Student: The target is the LexA repressor from Vibrio, and the binder is an 87-residue minibinder.

Target sequence: MNILPLSPSSISCSLTSWESPAAEYVELGVSLDSILVNNPNATYLAYANGDSMEKIGIFNGDLLVIDRKPQAQHLDTVIVSLNGAFMCKILDVHSRLLLSANPNHQPIDIHPEDAFAIEGVVIRSIRLHKPLPDFI

Starting design: SEAERRMRENYGYTDEQAAKDAEIQARVQNTESPERQAEMYAMSKKGFAKFHVDNPGMSVAEAEAKFEALFAKYGPKLLFILFVDMN

The two are predicted to dock like this:
Amino acid sequence: MNILPLSPSSISCSLTSWESPAAEYVELGVSLDSILVNNPNATYLAYANGDSMEKIGIFNGDLLVIDRKPQAQHLDTVIVSLNGAFMCKILDVHSRLLLSANPNHQPIDIHPEDAFAIEGVVIRSIRLHKPLPDFI
Amino acid sequence: SEAERRMRENYGYTDEQAAKDAEIQARVQNTESPERQAEMYAMSKKGFAKFHVDNPGMSVAEAEAKFEALFAKYGPKLLFILFVDMN
Repeated sequence: MNILPLSPSSISCSLTSWESPAAEYVELGVSLDSILVNNPNATYLAYANGDSMEKIGIFNGDLLVIDRKPQAQHLDTVIVSLNGAFMCKILDVHSRLLLSANPNHQPIDIHPEDAFAIEGVVIRSIRLHKPLPDFI
Repeated sequence: SEAERRMRENYGYTDEQAAKDAEIQARVQNTESPERQAEMYAMSKKGFAKFHVDNPGMSVAEAEAKFEALFAKYGPKLLFILFVDMN
């Protein structure tokens, strides 16, 4: 499955009179997908909500690229489902904790009875300095 | 060790993660089951609503109605874009 662009119109610039940097990247055989996505058939996108990961450079409203193919390792930034909610945290496999990258947020214990799954590893984050127009 | 066994049983941190990698590979090559899609829908709707309430301009009811309209338009493809809580 290919990652769908968030808005094709926001990516495809309607330039008429001069070459854009995107056109140069096409000539070099480089696309945004090839830079951002490691495994197109195993990738999700996610909007980040909150401030618990700021110390590792993930801010509220950032768009995350999530790769579901790699095995999550200790201290990876992961998307998890925990008791019916998607969360972005740092995985501590040794202590069975979900850590934040913000001192104002406490670790979350993963208990044996929790409905818990690792949904994927965050491999890229994209700062959206302007909102995507007409996006979901 | 007992701790190591518990970690493998509950979270798949080492050898269980390798088995889960094979399971994930099989799942990636196949579409999600109806049960998984329902689970994804519920979690996605919850995250979407929280995001649009927290990044303000909507009530919970408005955000949920927007999600339902988007799902009617795009179907299950909508669930490949998530809204994750960093709380």

How does it sit?

Tutor: Structures and binding effects here are all computed, not observed. The binder's C-terminal strand pairs with the target's Leu45 to Asn49 on one side and Phe86 and Cys88 on the other. Binder Leu82 and Val84 meet a hydrophobic patch around target Ala46 and Phe86. Nearby, binder Asp54 and Asn55 hydrogen-bond to target Asn49, and binder Arg36 forms a salt bridge with target Glu119.

Student: What happens to affinity when D21L, F51Y, F80N and F83Y are introduced?

Tutor: Predicted affinity rises, and this variant becomes the incumbent, the design that further mutations build on. The pose shifts. Binder Tyr83 keeps the ring contact with target Tyr47 and adds a hydrogen bond to the Ile136 backbone. Binder Tyr51 stays against target Tyr47 and Asn49, Asn80 keeps its backbone pairing, and Leu21 only grazes the target. No single mutation can take the credit.

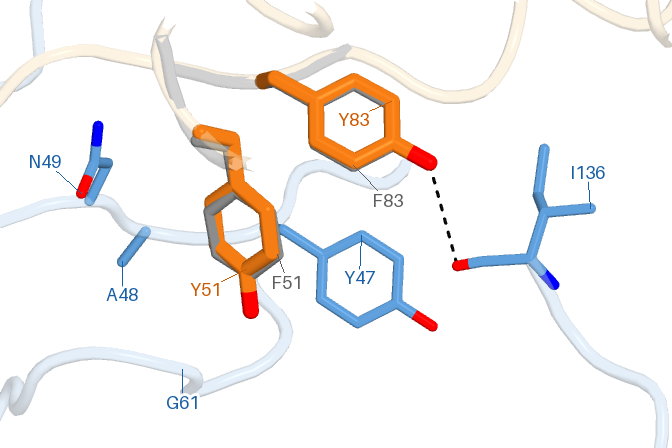
F51Y and F83Y near target Tyr47, Asn49 and Ile136, with old side chains gray, new ones orange and target residues blue. Dashes in these pictures mark polar contacts in a single prediction; some don't hold up in repeat predictions, and the text doesn't count them.

Student: E4D, I24L and V84P: good idea or bad idea for binding?

Tutor: Bad idea; predicted binding drops sharply. Binder Pro84 still reaches the hydrophobic patch but loses valine's backbone bonds to target Tyr47 and Asn49. Proline has no amide hydrogen, so it probably disrupts strand pairing. Binder positions 4 and 24 also lose contact as the pose moves.

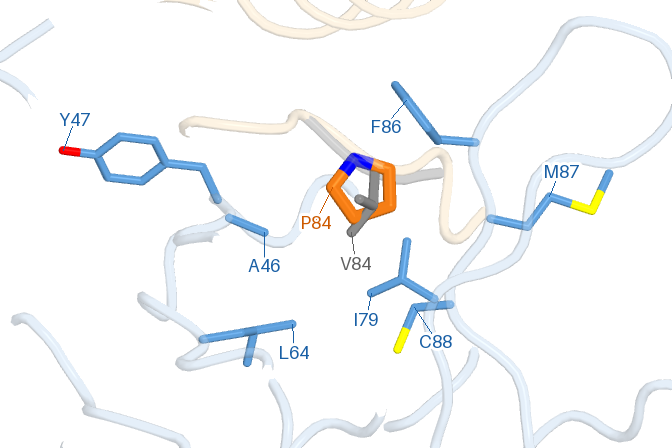
V84P among target Ala46, Tyr47, Ile79 and Phe86.

Student: Could I24A with N87Q boost binding?

Tutor: No, the pair is predicted to reduce binding. Binder Ala24 trades target Ala115 for Phe116 and Ile118, while Gln87, like the asparagine, only skims the target near Ser52 and Lys89. Binder Asp54 stops packing against target Asn49, but these contacts offer no clear explanation.

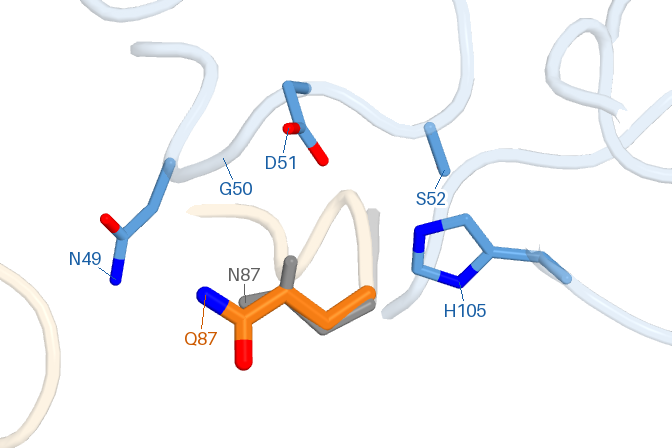
N87Q beside target Asn49 to Ser52 and His105.

Student: What do D54S, I81L and N87M do to affinity?

Tutor: Predicted affinity falls steeply. Binder Leu81 keeps isoleucine's contacts and adds target Leu45, and binder Met87 gains backbone hydrogen bonds. Binder Ser54, however, loses aspartate's hydrogen bond to target Asn49, perhaps because it is too short to reach.

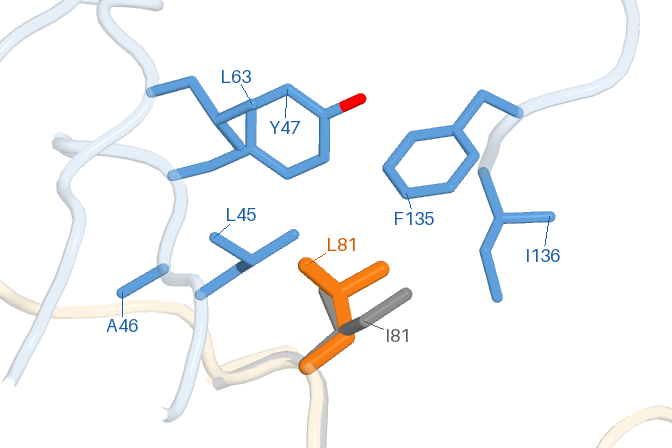
I81L near target Leu45, Tyr47, Phe135 and Ile136.

Student: Are Q29L and L82M a good idea?

Tutor: No; predicted binding is far worse, and the model cannot place the binder reliably. Binder Gln29 only brushes target Arg68 in the incumbent, whereas Leu82 sits against target Tyr44, Ala46 and Phe86. Flexible methionine may fit that patch less well, though that is only a guess.

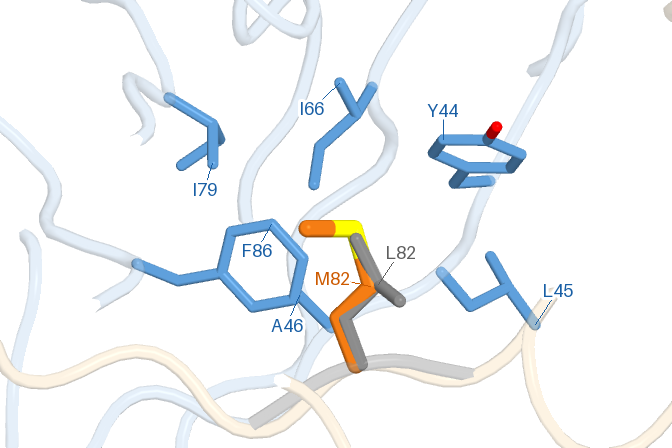
L82M near target Tyr44, Ala46 and Phe86.

Student: Could E4Q and N55T strengthen binding?

Tutor: No, they are expected to weaken it. Binder Asn55 hydrogen-bonds to target Asn49 and Asn60, and the shorter, branched threonine engages neither. Binder position 4 also leaves target Ile118, so either loss may contribute.

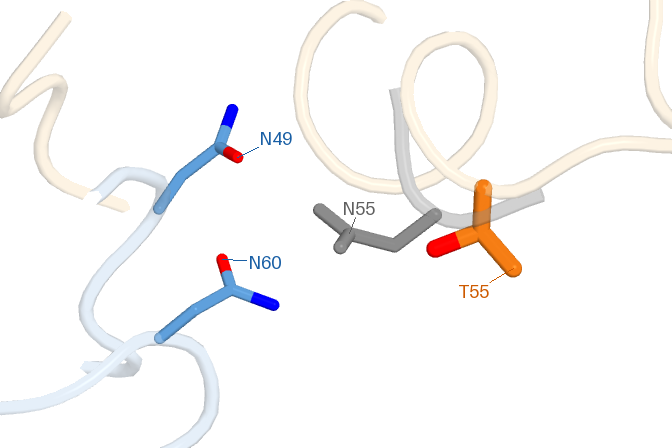
N55T beside target Asn49 and Asn60.

Student: What happens with Y11L and N87Q?

Tutor: Predicted affinity falls. Binder Tyr11 lies against target Val93, His94 and Arg96 and hydrogen-bonds to the His94 backbone. Leucine, lacking the ring and hydroxyl, retains only Arg96. Binder Gln87 gains a backbone bond to target Lys89, yet both variants carrying it fare worse.

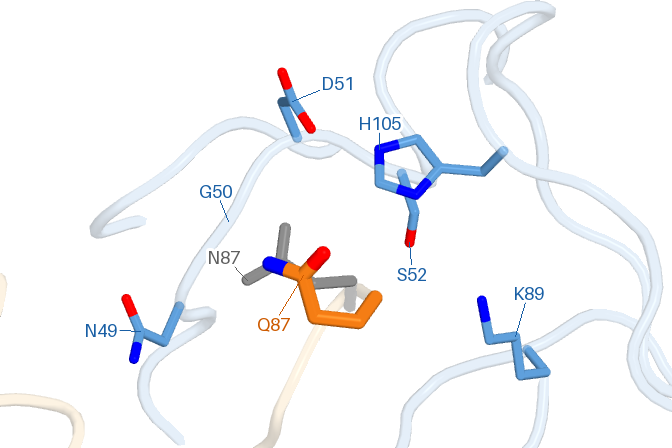
N87Q near target Asn49, Ser52, Lys89 and His105.

Student: E4D, I24A and Q25I: good or bad for binding?

Tutor: Neither, really. Predicted binding holds steady, and the incumbent stays. All three positions lose contact, including binder Gln25's hydrogen bond to the target Ile118 backbone. The pose shifts, and new contacts with target Phe135 and Ile136 may compensate.

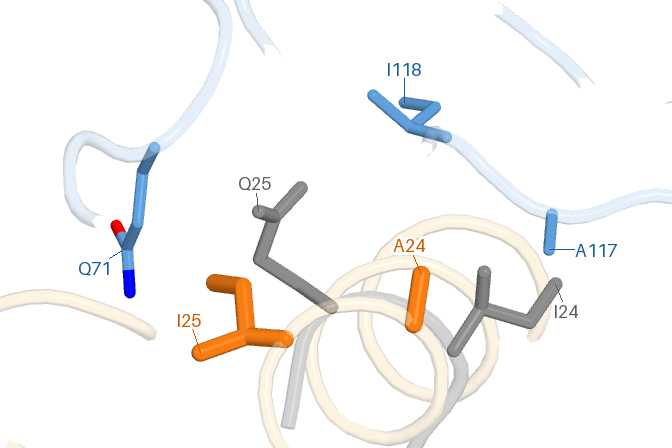
I24A and Q25I near target Gln71, Ala117 and Ile118, with the old binder laid onto the new pose.

Student: Could V28A and M86A boost binding?

Tutor: Yes, they are predicted to, and both are carried forward. Binder Ala28 keeps valine's contacts with target Arg68 and Glu119. Binder Ala86 gives up most of methionine's packing but adds a backbone bond to target Asp51, while binder Asn87 now bonds to target Asn49 and Ser52. A small side chain may let the tail settle against this loop, although the two mutations are not separated.

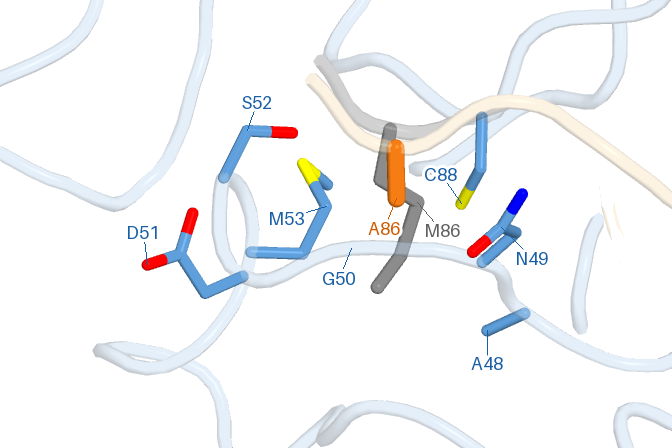
M86A beside target Ala48 to Met53 and Cys88.

Student: How does affinity respond to R27E, Q29A and L70R?

Tutor: It is predicted to fall a long way. Binder Glu27 loses arginine's hydrogen bond to the target Phe116 backbone, plausibly because a carboxylate cannot donate one. Binder Arg70 exchanges leucine's hydrophobic contact with target Ile136 for a bond to the Phe135 backbone. Binder Ala29 has no lasting contact.

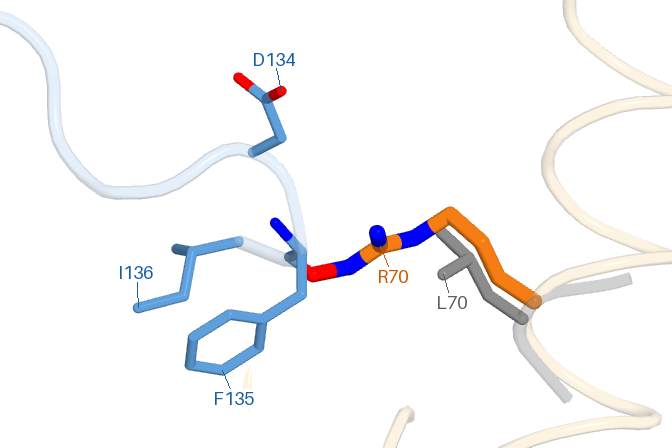
L70R near target Asp134, Phe135 and Ile136.

Student: Are E16D, R36K and N55V a good idea?

Tutor: No; predicted binding drops heavily, and the pose moves. Binder Lys36 keeps the charge but loses the salt bridge to target Glu119, perhaps for want of arginine's reach. Binder Val55 has no polar group for target Asn49 and Asn60. Position 16 stays out of contact.

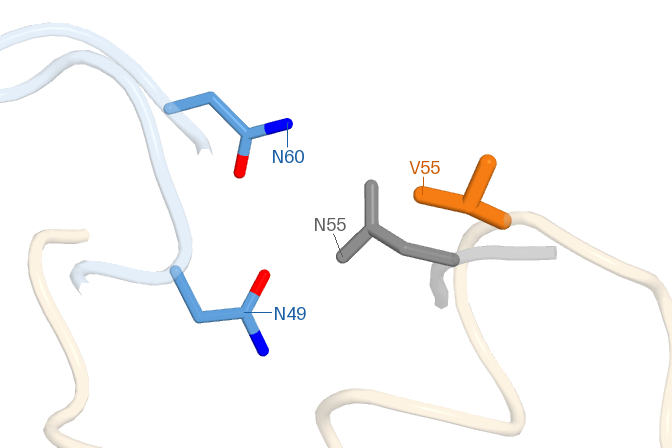
N55V beside target Asn49 and Asn60.

Student: Could I24Y, N55I, L79W and L82E improve binding?

Tutor: No, they are expected to reduce it greatly. Binder Glu82 keeps the strand pairing but loses target Ala46 and brings a charge into a hydrophobic patch, which is probably costly. Binder Ile55 loses the asparagine's hydrogen bonds, Tyr24 gives up target Ala117, and Trp79 finds no stable partner.

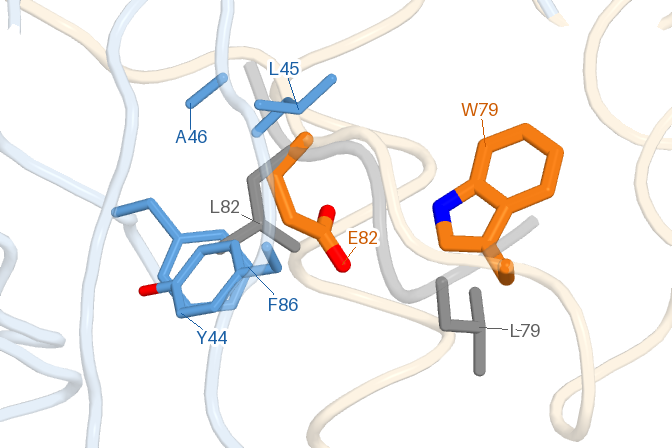
L82E and L79W near target Tyr44, Leu45, Ala46 and Phe86.

Student: What happens when A3T, D54M, V84T and A86S go in?

Tutor: Predicted affinity falls sharply. Binder Thr84 resembles valine in shape, but it leaves target Ala46, Ile79 and Phe86 and bonds to the target backbone instead, suggesting that the patch prefers a nonpolar group. Binder Ser86 loses alanine's backbone bonds, Met54 loses the hydrogen bond to target Asn49, and position 3 remains out of contact.

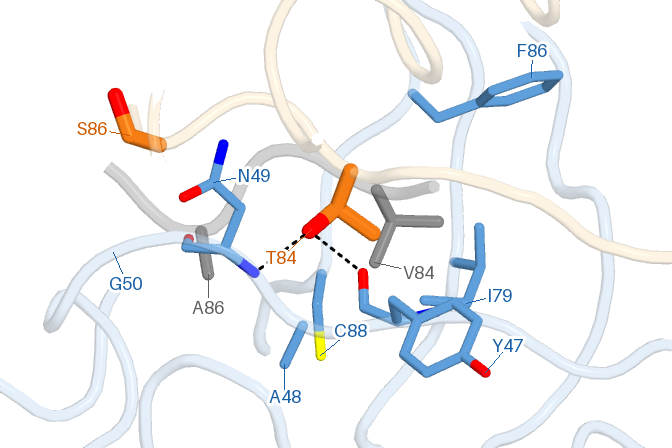
V84T and A86S near target Tyr47, Asn49, Ile79 and Phe86.

Student: Q25I, Q29W, T31E and A86Q: good idea or bad?

Tutor: Bad; predicted binding is much worse, with no dependable pose. In the incumbent, binder Gln25 hydrogen-bonds to target Pro70, Gln71 and Ala72, which an isoleucine side chain cannot do. Gln86 might disturb the binder's tail, while Trp29 and Glu31 add bulk and charge near target Arg68. The cause remains unresolved.

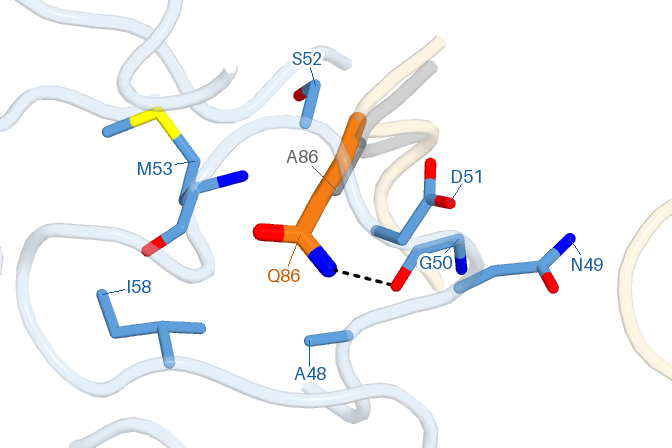
A86Q beside target Ala48 to Met53 and Ile58.

Student: Could A28R, L70K and L78I boost binding?

Tutor: No, they are predicted to weaken it severely, and no trustworthy pose emerges. Binder Ala28 lies against target Glu119, where arginine might be too bulky despite its complementary charge. Binder Leu70 and Leu78 both touch target Ile136, so a charge or a different shape could also upset that packing.

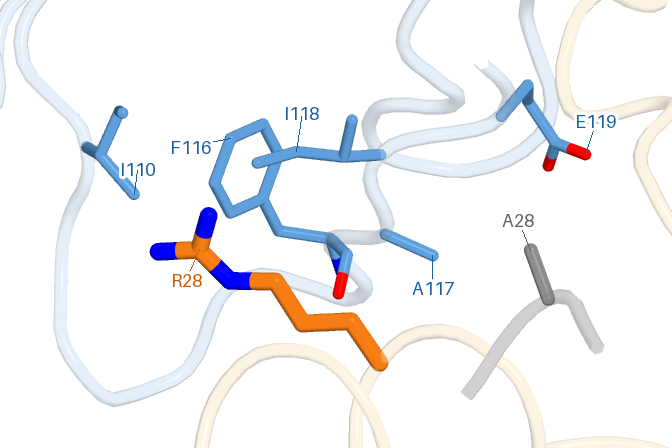
A28R near target Phe116 to Glu119, with the variant laid onto the earlier design's pose.

Student: What do D54T, L78I and V84M do to affinity?

Tutor: Predicted affinity plunges, again without a reliable placement. Methionine may be too long for binder Val84's place against target Ala46, Ile79 and Phe86. The variant also removes binder Asp54, a partner of target Asn49, and reshapes position 78 beside target Ile136, so blame cannot be assigned.

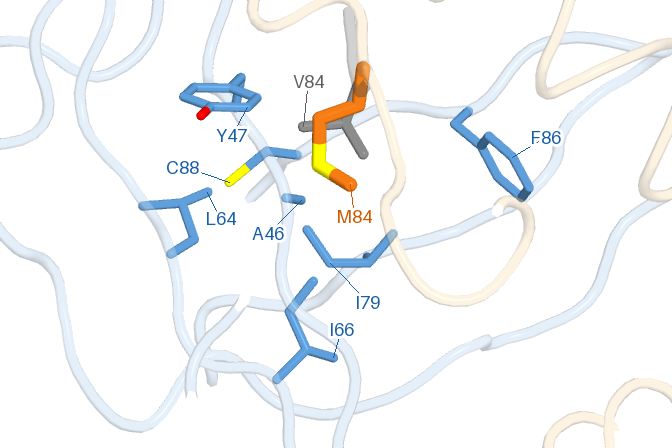
V84M among target Ala46, Leu64, Ile79 and Phe86.

Student: Are Q17D, K20F and I24A a good idea?

Tutor: Yes; predicted affinity rises, making this the incumbent. Binder Asp17 keeps the hydrogen bond to target His94 and adds Val93 packing and a salt bridge with Arg96. Where binder Lys20 has no lasting contact, Phe20 rests against target Arg96, Ile110 and Phe116. Binder Ala24 keeps most of isoleucine's contacts. Since I24A also appears in a worse and a level variant, the new contacts at 17 and 20 seem the likelier explanation.

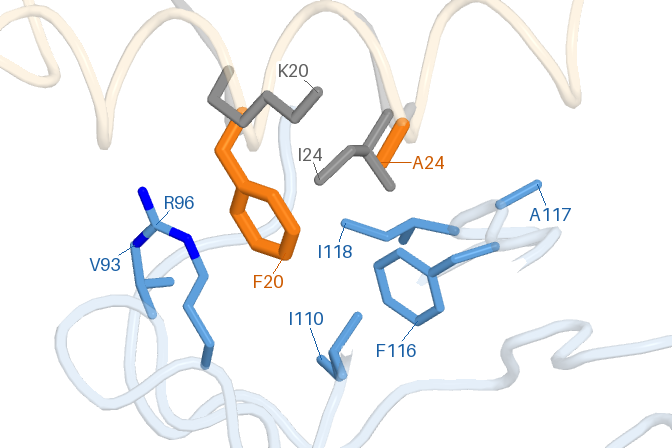
I24A and K20F near target Arg96, Ile110, Phe116 and Ile118.

Student: Could Y11M, L21V, L78P and D85G boost binding?

Tutor: No, they are expected to cut it sharply. Binder Met11 and Val21 keep their partners, and Gly85 keeps its backbone pairing but loses target Met87. Proline at 78 may distort the helix leading into the binder's strand, consistent with binder Asn80 losing its backbone bond to target Leu45.

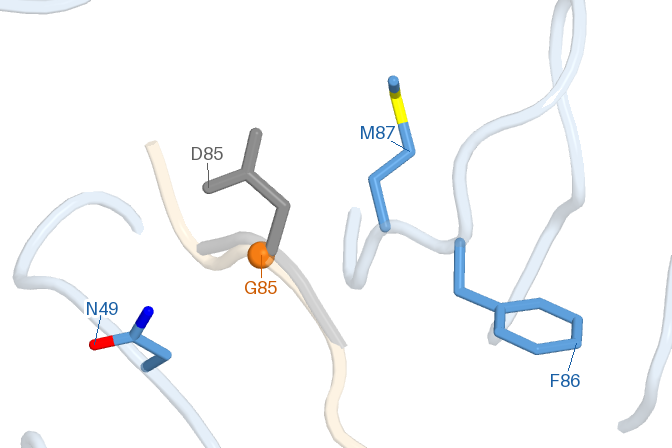
D85G near target Asn49, Phe86 and Met87.

Student: What happens with Y74R and Y83F?

Tutor: Predicted affinity holds steady, so the incumbent stands. Binder Arg74 only grazes target Asp134 and Ile136. Binder Phe83 sits against target Tyr47 and Ile136 just as tyrosine does, suggesting that the hydroxyl matters little here.

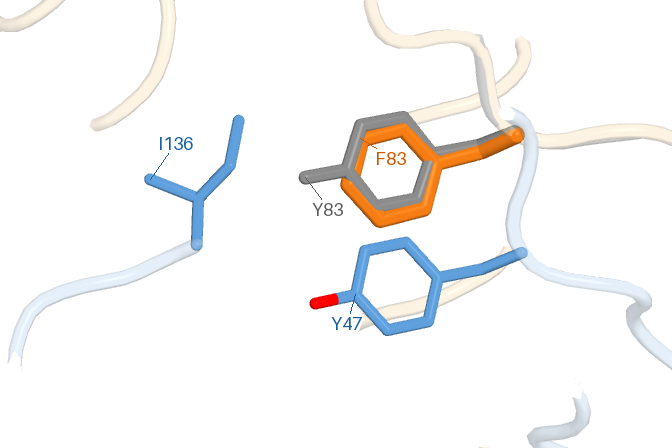
Y83F beside target Tyr47 and Ile136.

Student: Which design is best overall?

Tutor: The one carrying Q17D, K20F, D21L, I24A, V28A, F51Y, F80N, F83Y and M86A. Its predicted binding is far better than the start's, and its interface is modelled with confidence.

Final design: SEAERRMRENYGYTDEDAAFLAEAQARAQNTESPERQAEMYAMSKKGFAKYHVDNPGMSVAEAEAKFEALFAKYGPKLLNILYVDAN

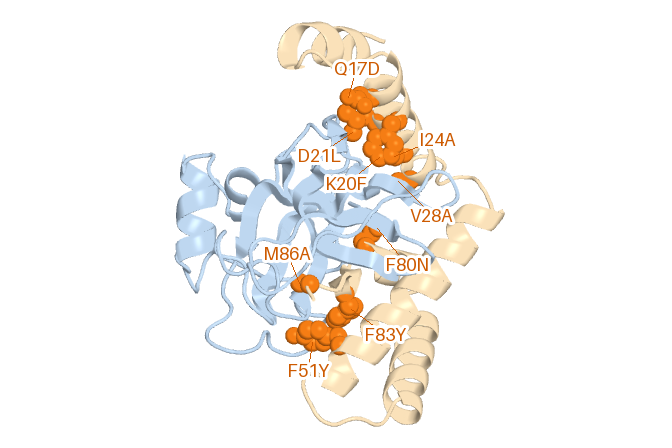
The whole final complex, with the target pale blue, the binder pale orange and side chains that differ from the start as orange spheres.

Student: So what does this target want from a binder?

Tutor: The predictions favor an intact binder strand paired with the target's backbone, with Leu82 and Val84 on the hydrophobic patch around target Ala46 and Phe86. They accept either phenylalanine or tyrosine at binder position 83, and favor Ala86 and Asn87 along the target's Asn49 to Ser52 loop.

Around that core, they favor binder Asp54 and Asn55 for hydrogen bonds to target Asn49, Arg36 opposite target Glu119, and Leu70 against target Ile136. On the binder's second helix, the favored set is an acid at 17 facing target Arg96, an aromatic ring at 20 against target Ile110 and Phe116, Arg27 bonding to the target backbone, and small residues at 24 and 28.

They disfavor proline in or just before the strand, polar residues or methionine at 82 and 84, positive charge at 70, and losing the hydrogen-bonding side chains at 54 and 55. Because every variant combines mutations, these preferences for individual positions remain inferences.